Design review: a 65-residue minibinder against the DUF2141 domain-containing protein from Undibacterium

The target is a DUF2141 domain-containing protein from Undibacterium, and the sequence shown may be only one domain of it. DUF marks a family whose function is not established.

Target sequence: MKSIVTLFGAVALGLSLTSGAARAGELSVEVQGLTEMKGNLLVAVFNQKGQWLKQATLNKKTEVTQKVMSVQFDNLPEGEYAVSVFHDLNGNGRLDSNPVGMPIEPYGFSNNAPSNFGPPSYDAAKITLDQAKTVISIRVN

The binder is a small helical protein with four helices joined by short loops.

Starting binder sequence: GPNRGHEDLFNYISPAVIDRMSLAELRRKLRALLALAAKNGGRMSRQERMVRRHLIRRIAELERQ

In silico complex, binder last:
């Protein structure tokens, strides 16, 4: 039995891949459909289904300066995530709504998950990070 | 907190949010919807009509309890 030779070849590849492999990656969120160059884009990343839209794992705020914006998150462990974005037009840190509770500022979700009557489920918005770089595109409206 | 804007999306009116409202809250939302429609010449969008239907149904359910 030549397990050492087979293991040596596999160990060499395995050790090289395992010990040098980054198990974290970059997530780039491209946001489209921004029609007004004012206020802030708020992007939140979630990795817990029970915390969907309640408590973000990570978030970023950036001034809206163009119709297509990109927001980058570094060093994300591999796994499942969901993303929400909104355009805070007046800079108050809130998604403004009418008195009924219907949003009046642009928003969107990963997978462009539809929100016809309320937000999508976590599962509908869920994406998988399993590469060094993942790029997703979200359209706000 | 730092997630307030995204939490606003969690609380954006939906069947799940309507089902959690008290009767008083439901009535306030229905009045607000009707007031918006009055300002728009009595017209409602498809989404507004869906919201109205759900509010009325839920109010009726709670009134029977």
């Amino acid at each position: 039995m030549k397990s050492i030779v087979t293991l040596f070849g596999a160990v060499a590849l395995g050790l090289s891949l395992t010990s040098g492999a980054a198990r974290a990656g970059e997530l780039s969120v491209e946001v489209q459909g921004l029609t007004e160059m004012k206020g802030n884009l708020l992007v939140a990343v979630f990795n817990q289904k029970g915390q969907w839209l309640k408590q973000a794992t990570l978030n970023k705020k950036t001034e809206v300066t163009q119709k297509v914006m990109s927001v980058q998150f570094d060093n994300l462990p591999e796994g499942e995530y969901a993303v929400s974005v909104f355009h805070d037009l007046n800079g108050n840190g809130r998604l403004d709504s009418n008195p009924v509770g219907m949003p009046i500022e642009p928003y969107g979700f990963s997978n462009n998950a539809p929100s016809n009557f309320g937000p999508p489920s976590y599962d509908a918005a869920k994406i998988t990070l399993d590469q060094a770089k993942t790029v997703i595109s979200i359209r706000v409206n | 907190g730092p997630n307030r804007g995204h939490e606003d999306l969690f609380n954006y009116i939906s069947p799940a949010v309507i089902d959690r409202m008290s009767l008083a809250e439901l009535r306030r939302k229905l009045r607000a919807l009707l007031a918006l429609a009055a300002k728009n010449g009595g017209r409602m969008s498809r989404q507004e009509r869906m919201v109205r239907r759900h509010l009325i149904r839920r109010i009726a359910e709670l009134e029977r309890q």

The site on the target combines a strand surface with the loops beside it. The strands supply L42, V43, A44, F46, N59, S84, V85, F86, Y107 and F109. One loop group holds L53, K54, Q55 and A56, another holds G93, R94 and L95, and a third runs from N98 to P103. N116 to P119 complete the site. Much of this surface is nonpolar, with R94 and K54 adding positive charge. In the starting model, the binder's helix 1 lies over the strands and the first two loop groups, while its other helices and the loop after helix 1 cover the rest.

Nothing here has been measured in a laboratory: the structures are modelled, and each effect is called from a structure prediction model's own score for the interface. Whether any of these designs really binds is unknown. Each trial alters the parent, meaning the best-ranked design so far.

Trial 1 makes the change M50Y in the binder's helix 4. In the parent, M50 rests against the target's F117. The change leaves predicted binding about level, so the parent stays. Y50 still meets F117, although the binder's Y12 loses a side-chain H-bond to the backbone of the target's G118. Probably either large side chain can cover F117 adequately.

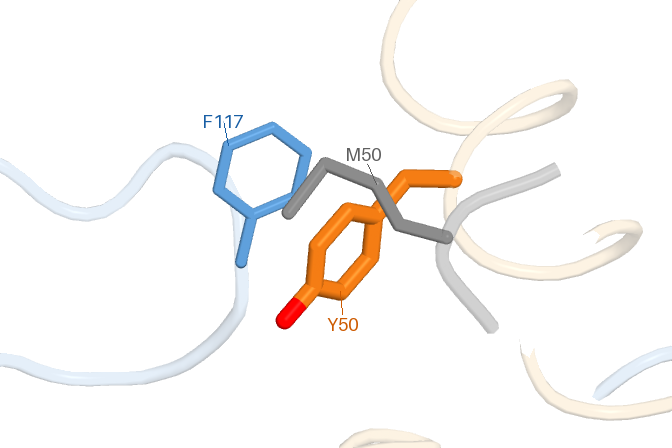
Close-up of M50Y beside the target's F117, with the old side chain in gray, the new one in orange and the target's residue in blue. Throughout, dashed lines are the polar contacts of just the one model drawn; the discussion ignores those that don't recur across predictions.

Trial 2 pairs H6E, in helix 1, with I13M, in the loop that follows. H6 lies against the target's V43, A44, S84, V85 and F86 and H-bonds to S84. I13 touches V100, G101 and M102, and its backbone H-bonds with that of G101. Predicted affinity decreases sharply, and the parent is kept. The model no longer places the binder reliably, so new contacts cannot be read. A negative charge at position 6 probably suits this mostly nonpolar patch badly, but the share owed to I13M is unknown.

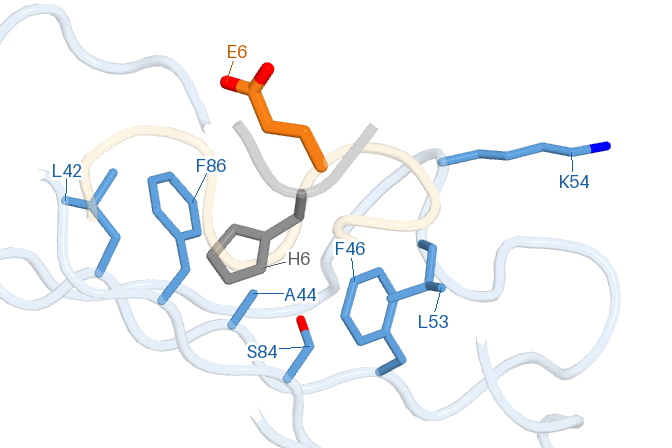
Close-up of H6E, with the variant laid onto the earlier design's pose, near the target's L42, A44, F46, L53, K54, S84 and F86.

Trial 3 combines E7L in helix 1 with K29L in helix 3. E7 has a backbone H-bond with the target's L53, while K29 reaches the backbone of P99 with its side chain and lies on V100. The pair ranks lower than the parent and is not carried forward. L7 now touches N59, and L29 keeps V100 but loses the H-bond to P99. Elsewhere, the binder's N3 leaves Q55 and its R4 leaves R94. Swapping lysine's charged, polar end for a nonpolar one may contribute, though the two changes cannot be separated.

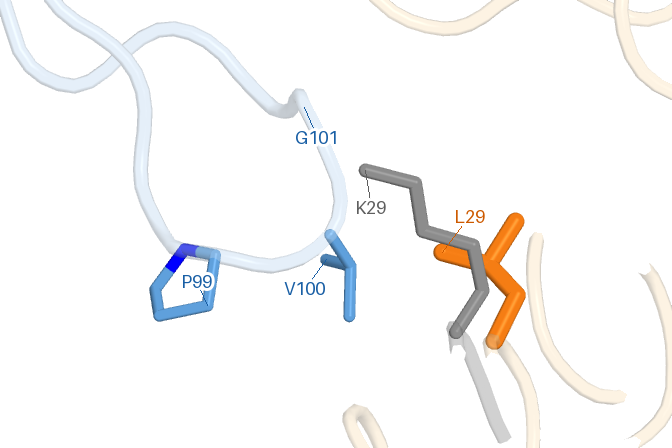
Close-up of K29L near the target's P99, V100 and G101.

Trial 4 brings H6F and F10A together in helix 1. H6 has the contacts described in trial 2, including the H-bond to S84, and F10 covers the target's L53 and K54. This pair is predicted to strengthen binding and becomes the new parent. F6 gives up the H-bond but keeps the neighbors H6 had and adds L42; A10 retains L53 and loses K54. A nonpolar aromatic ring plausibly suits the patch around position 6, but neither change is tested alone.

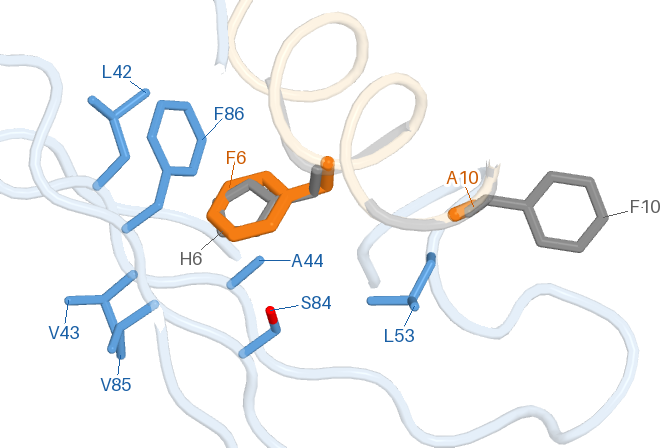
Close-up of H6F and F10A near the target's L42, V43, A44, L53, S84, V85 and F86.

Trial 5 is P15I, in helix 2, where P15 sits against the target's F117. The variant is inferior to the parent by the score, so P15 remains. I15 still touches F117, so its own contact does not explain the drop. Other parts of the interface shift: the binder's Q47 loses its H-bond to the backbone of N116, and M50 moves off F117. Those losses may contribute.

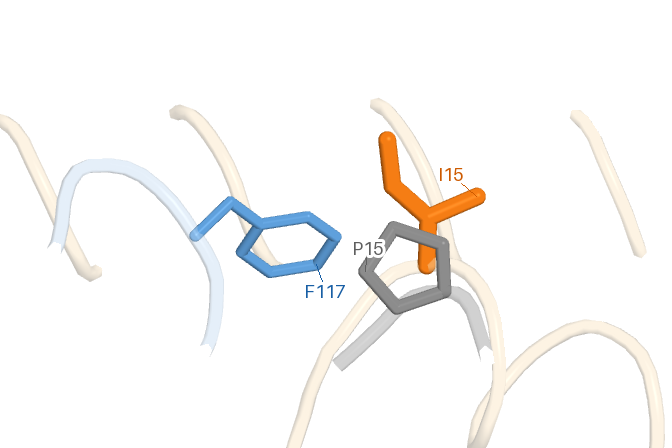
Close-up of P15I beside the target's F117.

Trial 6 tests Q47T in helix 4. In this parent, Q47 lies against the target's N116 and its side chain H-bonds to that residue's backbone. The modelled interaction is essentially unchanged, and Q47 stays. T47 keeps the H-bond and touches M102 instead of the side of N116. Both residues are polar and uncharged, which may be why one replaces the other at so little predicted cost.

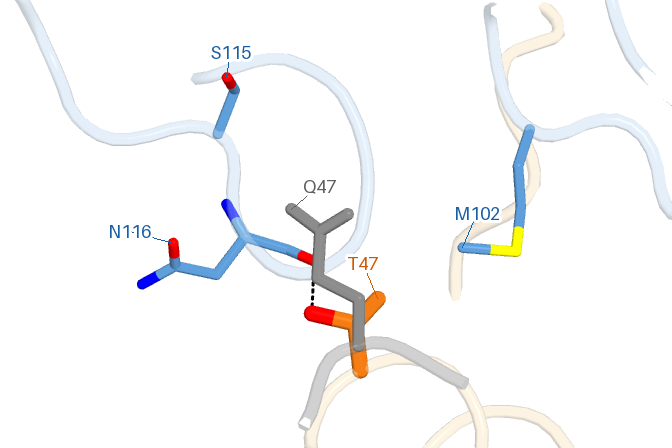
Close-up of Q47T near the target's M102, S115 and N116.

Trial 7 joins K29M in helix 3 to V51P in helix 4. K29 H-bonds to the backbone of the target's P99 and touches V100; V51 rests on F117. The modelled interaction gets much weaker, and neither change is kept. M29 holds V100 without the H-bond, while P51 meets both M102 and F117. The binder's I13, however, loses V100 and its backbone H-bond with G101. Proline generally fits poorly within a helix, a likely part of the problem, but K29M may share the cost.

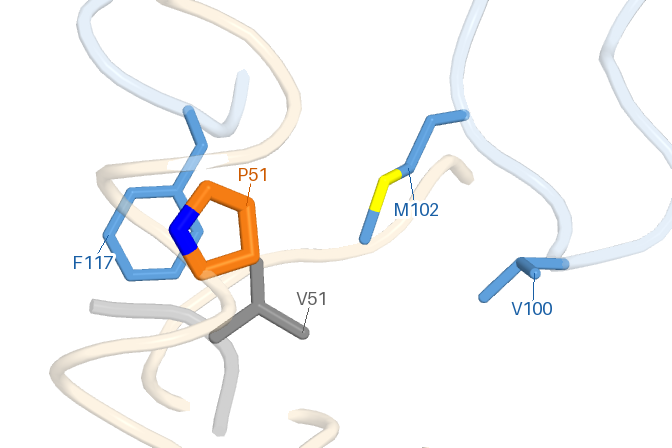
Close-up of V51P near the target's V100, M102 and F117.

Trial 8 makes G5H in helix 1 and L33I in helix 3. G5 has a backbone H-bond with the target's G93, and L33 lies on V100. Together they are predicted to weaken binding, so the parent stands. H5 reaches L42 and F86 but loses the H-bond with G93; I33 keeps V100. The binder's Q47 also loses its H-bond to the backbone of N116. Histidine's added bulk may disturb a close approach that glycine allows, though L33I is not ruled out as a cause.

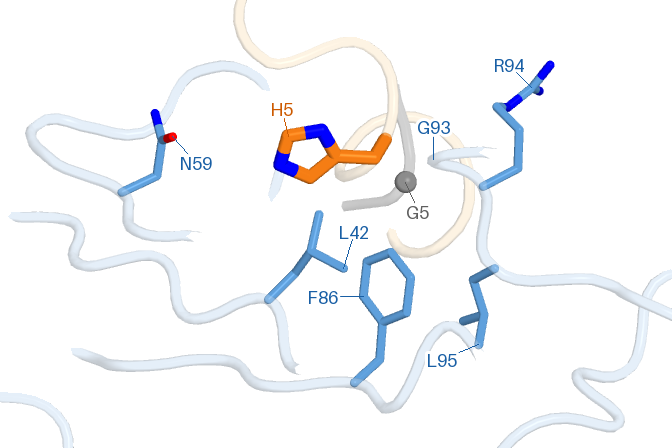
Close-up of G5H near the target's L42, N59, F86, G93, R94 and L95.

Trial 9 returns to helix 4 with Q47Y. As before, the parent's Q47 touches the target's N116 and H-bonds to its backbone. The tyrosine variant ranks far higher and becomes the new parent. Y47 loses that H-bond but spreads over M102, N116 and F117. As this is a single change, the predicted gain belongs to it. The likely reason is that a large aromatic side chain covers the nonpolar M102 and F117 better than glutamine or threonine does.

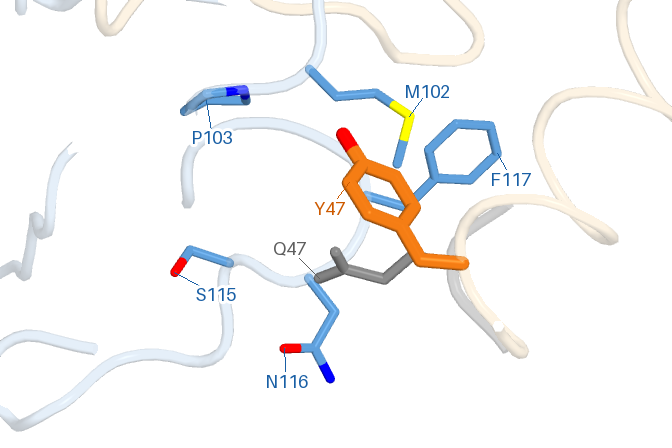
Close-up of Q47Y near the target's M102, P103, S115, N116 and F117.

Trial 10 is E7S in helix 1, where E7 lies beside the target's K54. Predicted affinity stays about the same, and the parent keeps E7. S7 is left with only a marginal contact to L53, while the binder's neighboring L9 gains L53. The glutamate side chain probably contributes little here, despite its charge being opposite to that of K54.

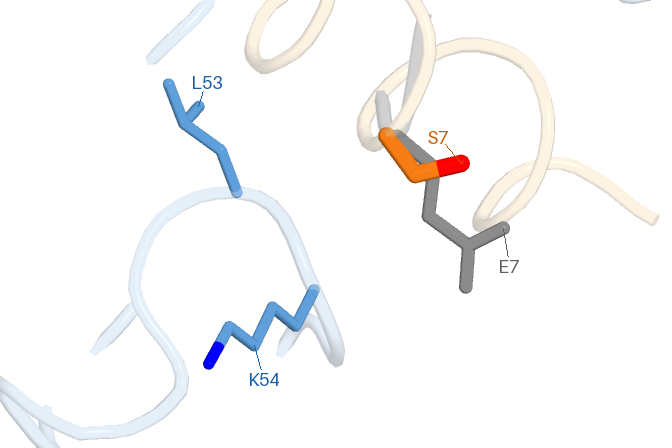
Close-up of E7S near the target's L53 and K54.

Trial 11 changes L9I, also in helix 1. L9 is buried among the target's L95, Y107 and F109. The result is a weaker predicted interaction, so leucine stays. I9 keeps L95 and F109, gains F86 and loses Y107. The two side chains are equally nonpolar and alike in size, so shape may matter here; the contacts alone do not settle it.

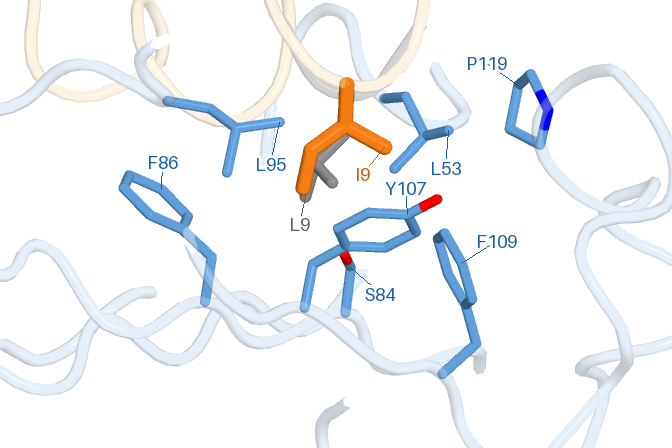
Close-up of L9I near the target's L53, S84, F86, L95, Y107, F109 and P119.

Trial 12 sets N3L and D8W together in helix 1. N3 touches the target's Q55 and H-bonds to the backbone of A56. D8 forms a salt bridge with R94, H-bonds to the backbone of L95 and lies against L95. The double variant is far inferior by the score and is dropped. L3 finds L42, A44 and F86, and W8 finds L53, F86 and L95, but the salt bridge is gone and the binder's L9 loses Y107 and F109. Leaving R94 without its opposite charge is a plausible cause, though N3L may add to it.

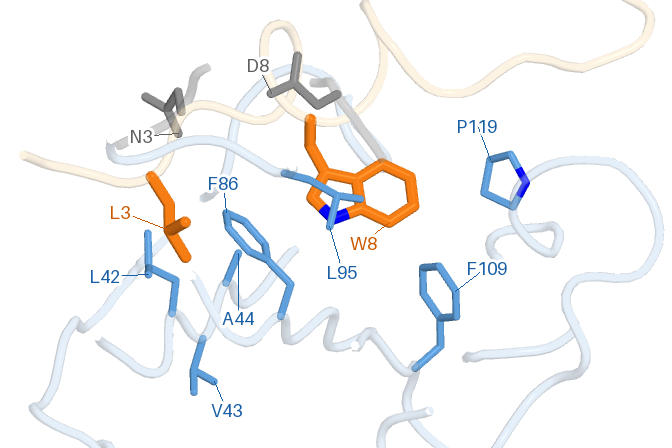
Close-up of N3L and D8W near the target's L42, V43, A44, F86, L95, F109 and P119.

Trial 13 tests position 8 alone with D8G. The parent's D8 has the same salt bridge with the target's R94 and the same contacts with L95. Predicted binding again weakens greatly, and D8 is retained. G8 keeps only a slight contact with L95, and the binder's G5 loses its backbone H-bond with G93. The missing negative charge opposite R94 probably matters most.

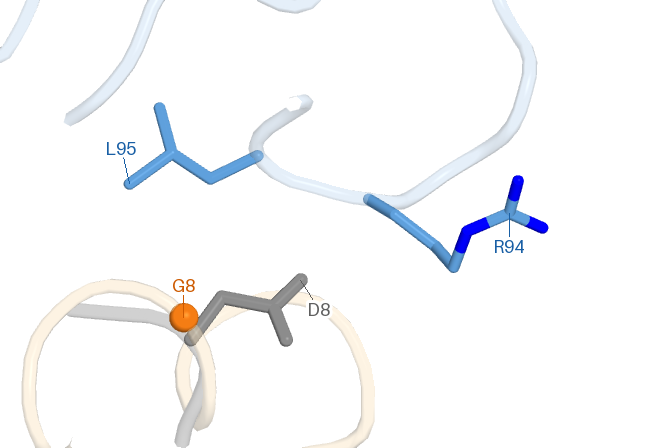
Close-up of D8G near the target's R94 and L95.

Trial 14 is V51Y in helix 4, where V51 lies against the target's F117. This variant ranks far lower than the parent and goes no further. Y51 actually gains contacts: it touches V100, M102 and F117 and H-bonds to the backbone of V100. Yet the binder's I13 loses V100 and its backbone H-bond with G101, and Y12 loses an H-bond to the backbone of S115. Tyrosine may simply be too large here and push the neighboring loop out of place.

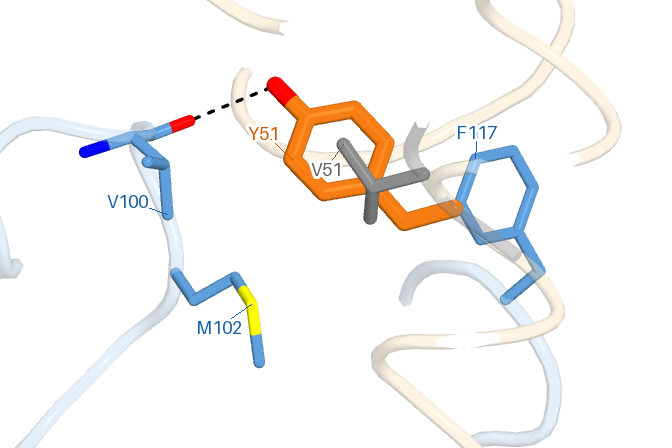
Close-up of V51Y near the target's V100, M102 and F117.

Trial 15 combines F6H in helix 1 with Y12W in the following loop. F6 covers the target's L42, V43, A44, N59 and F86. Y12 touches P103, Y107, G118 and P119 and H-bonds to the backbones of S115 and G118. The modelled interaction becomes much weaker, so F6 and Y12 stay. H6 regains its H-bond to S84 but loses L42 and N59; W12 adds F109 and S115 while losing both H-bonds. The more polar histidine may suit the patch less well than phenylalanine, but the tryptophan's share is unresolved.

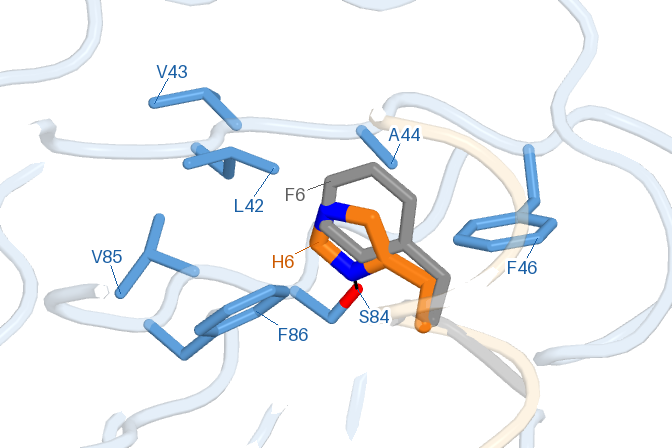
Close-up of F6H near the target's L42, V43, A44, F46, S84, V85 and F86.

Trial 16 pairs Y12A, in the loop, with K29R, in helix 3. Y12 has the contacts just described, and K29 H-bonds to the backbone of the target's P99 while touching V100. The pair is superior to the parent by the score and replaces it. A12 keeps only P103. R29 stays on V100 and H-bonds to that residue's backbone instead. Arginine preserves the positive charge and a polar contact, but the contacts do not explain why losing so much of Y12 comes with a predicted gain.

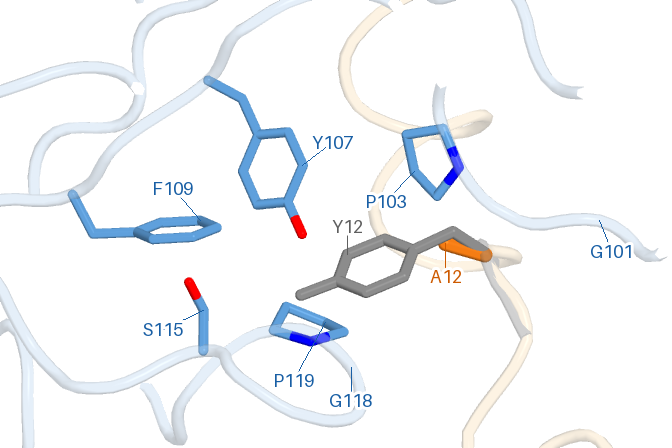
Close-up of Y12A near the target's G101, P103, Y107, F109, S115, G118 and P119.

This last parent is the overall best, and it ranks far higher than the starting design. It carries H6F, F10A, Y12A, K29R and Q47Y.

Final binder sequence: GPNRGFEDLANAISPAVIDRMSLAELRRRLRALLALAAKNGGRMSRYERMVRRHLIRRIAELERQ

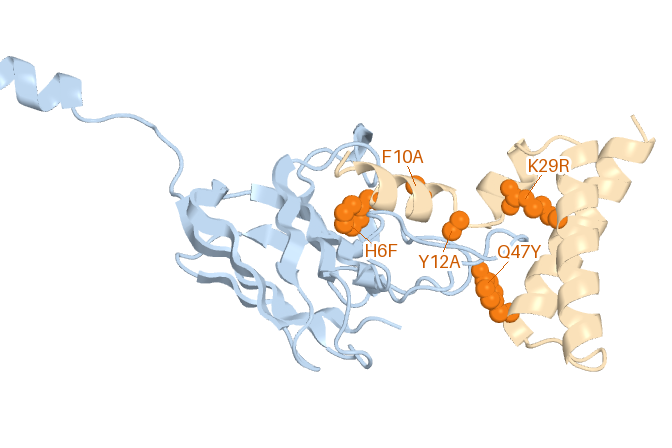
The whole final complex, with the target in pale blue, the binder in pale orange and the side chains that differ from the start shown as orange spheres.

For this target, the predictions favor a binder that meets its charged and nonpolar areas differently. The clearest lessons come from single changes. Opposite the target's R94 and L95, keep an aspartate at position 8: glycine there is predicted to be very costly, and tryptophan also fares badly in a pair. Against M102 and F117, place a large aromatic at position 47; tyrosine far outranks glutamine, while threonine only matches glutamine. At position 51, keep the compact valine, since tyrosine is strongly disfavored and proline fails alongside another change. Leucine at position 9, against L95, Y107 and F109, and proline at position 15, by F117, each outrank isoleucine.

Other lessons are less certain because changes came together. Phenylalanine at position 6 appears to suit the patch around V43, A44 and F86, where glutamate looks risky. Near P99 and V100, a positively charged residue at position 29 looks preferable to leucine or methionine. Small alanines at positions 10 and 12 are compatible with predicted gains, but neither is shown to cause one. Keeping glycine at position 5 is the cautious choice. Positions 7 and 50 seem more tolerant: serine and tyrosine, respectively, leave the prediction about level. More contacts do not guarantee a better prediction, so a new side chain should also leave its neighbors in place.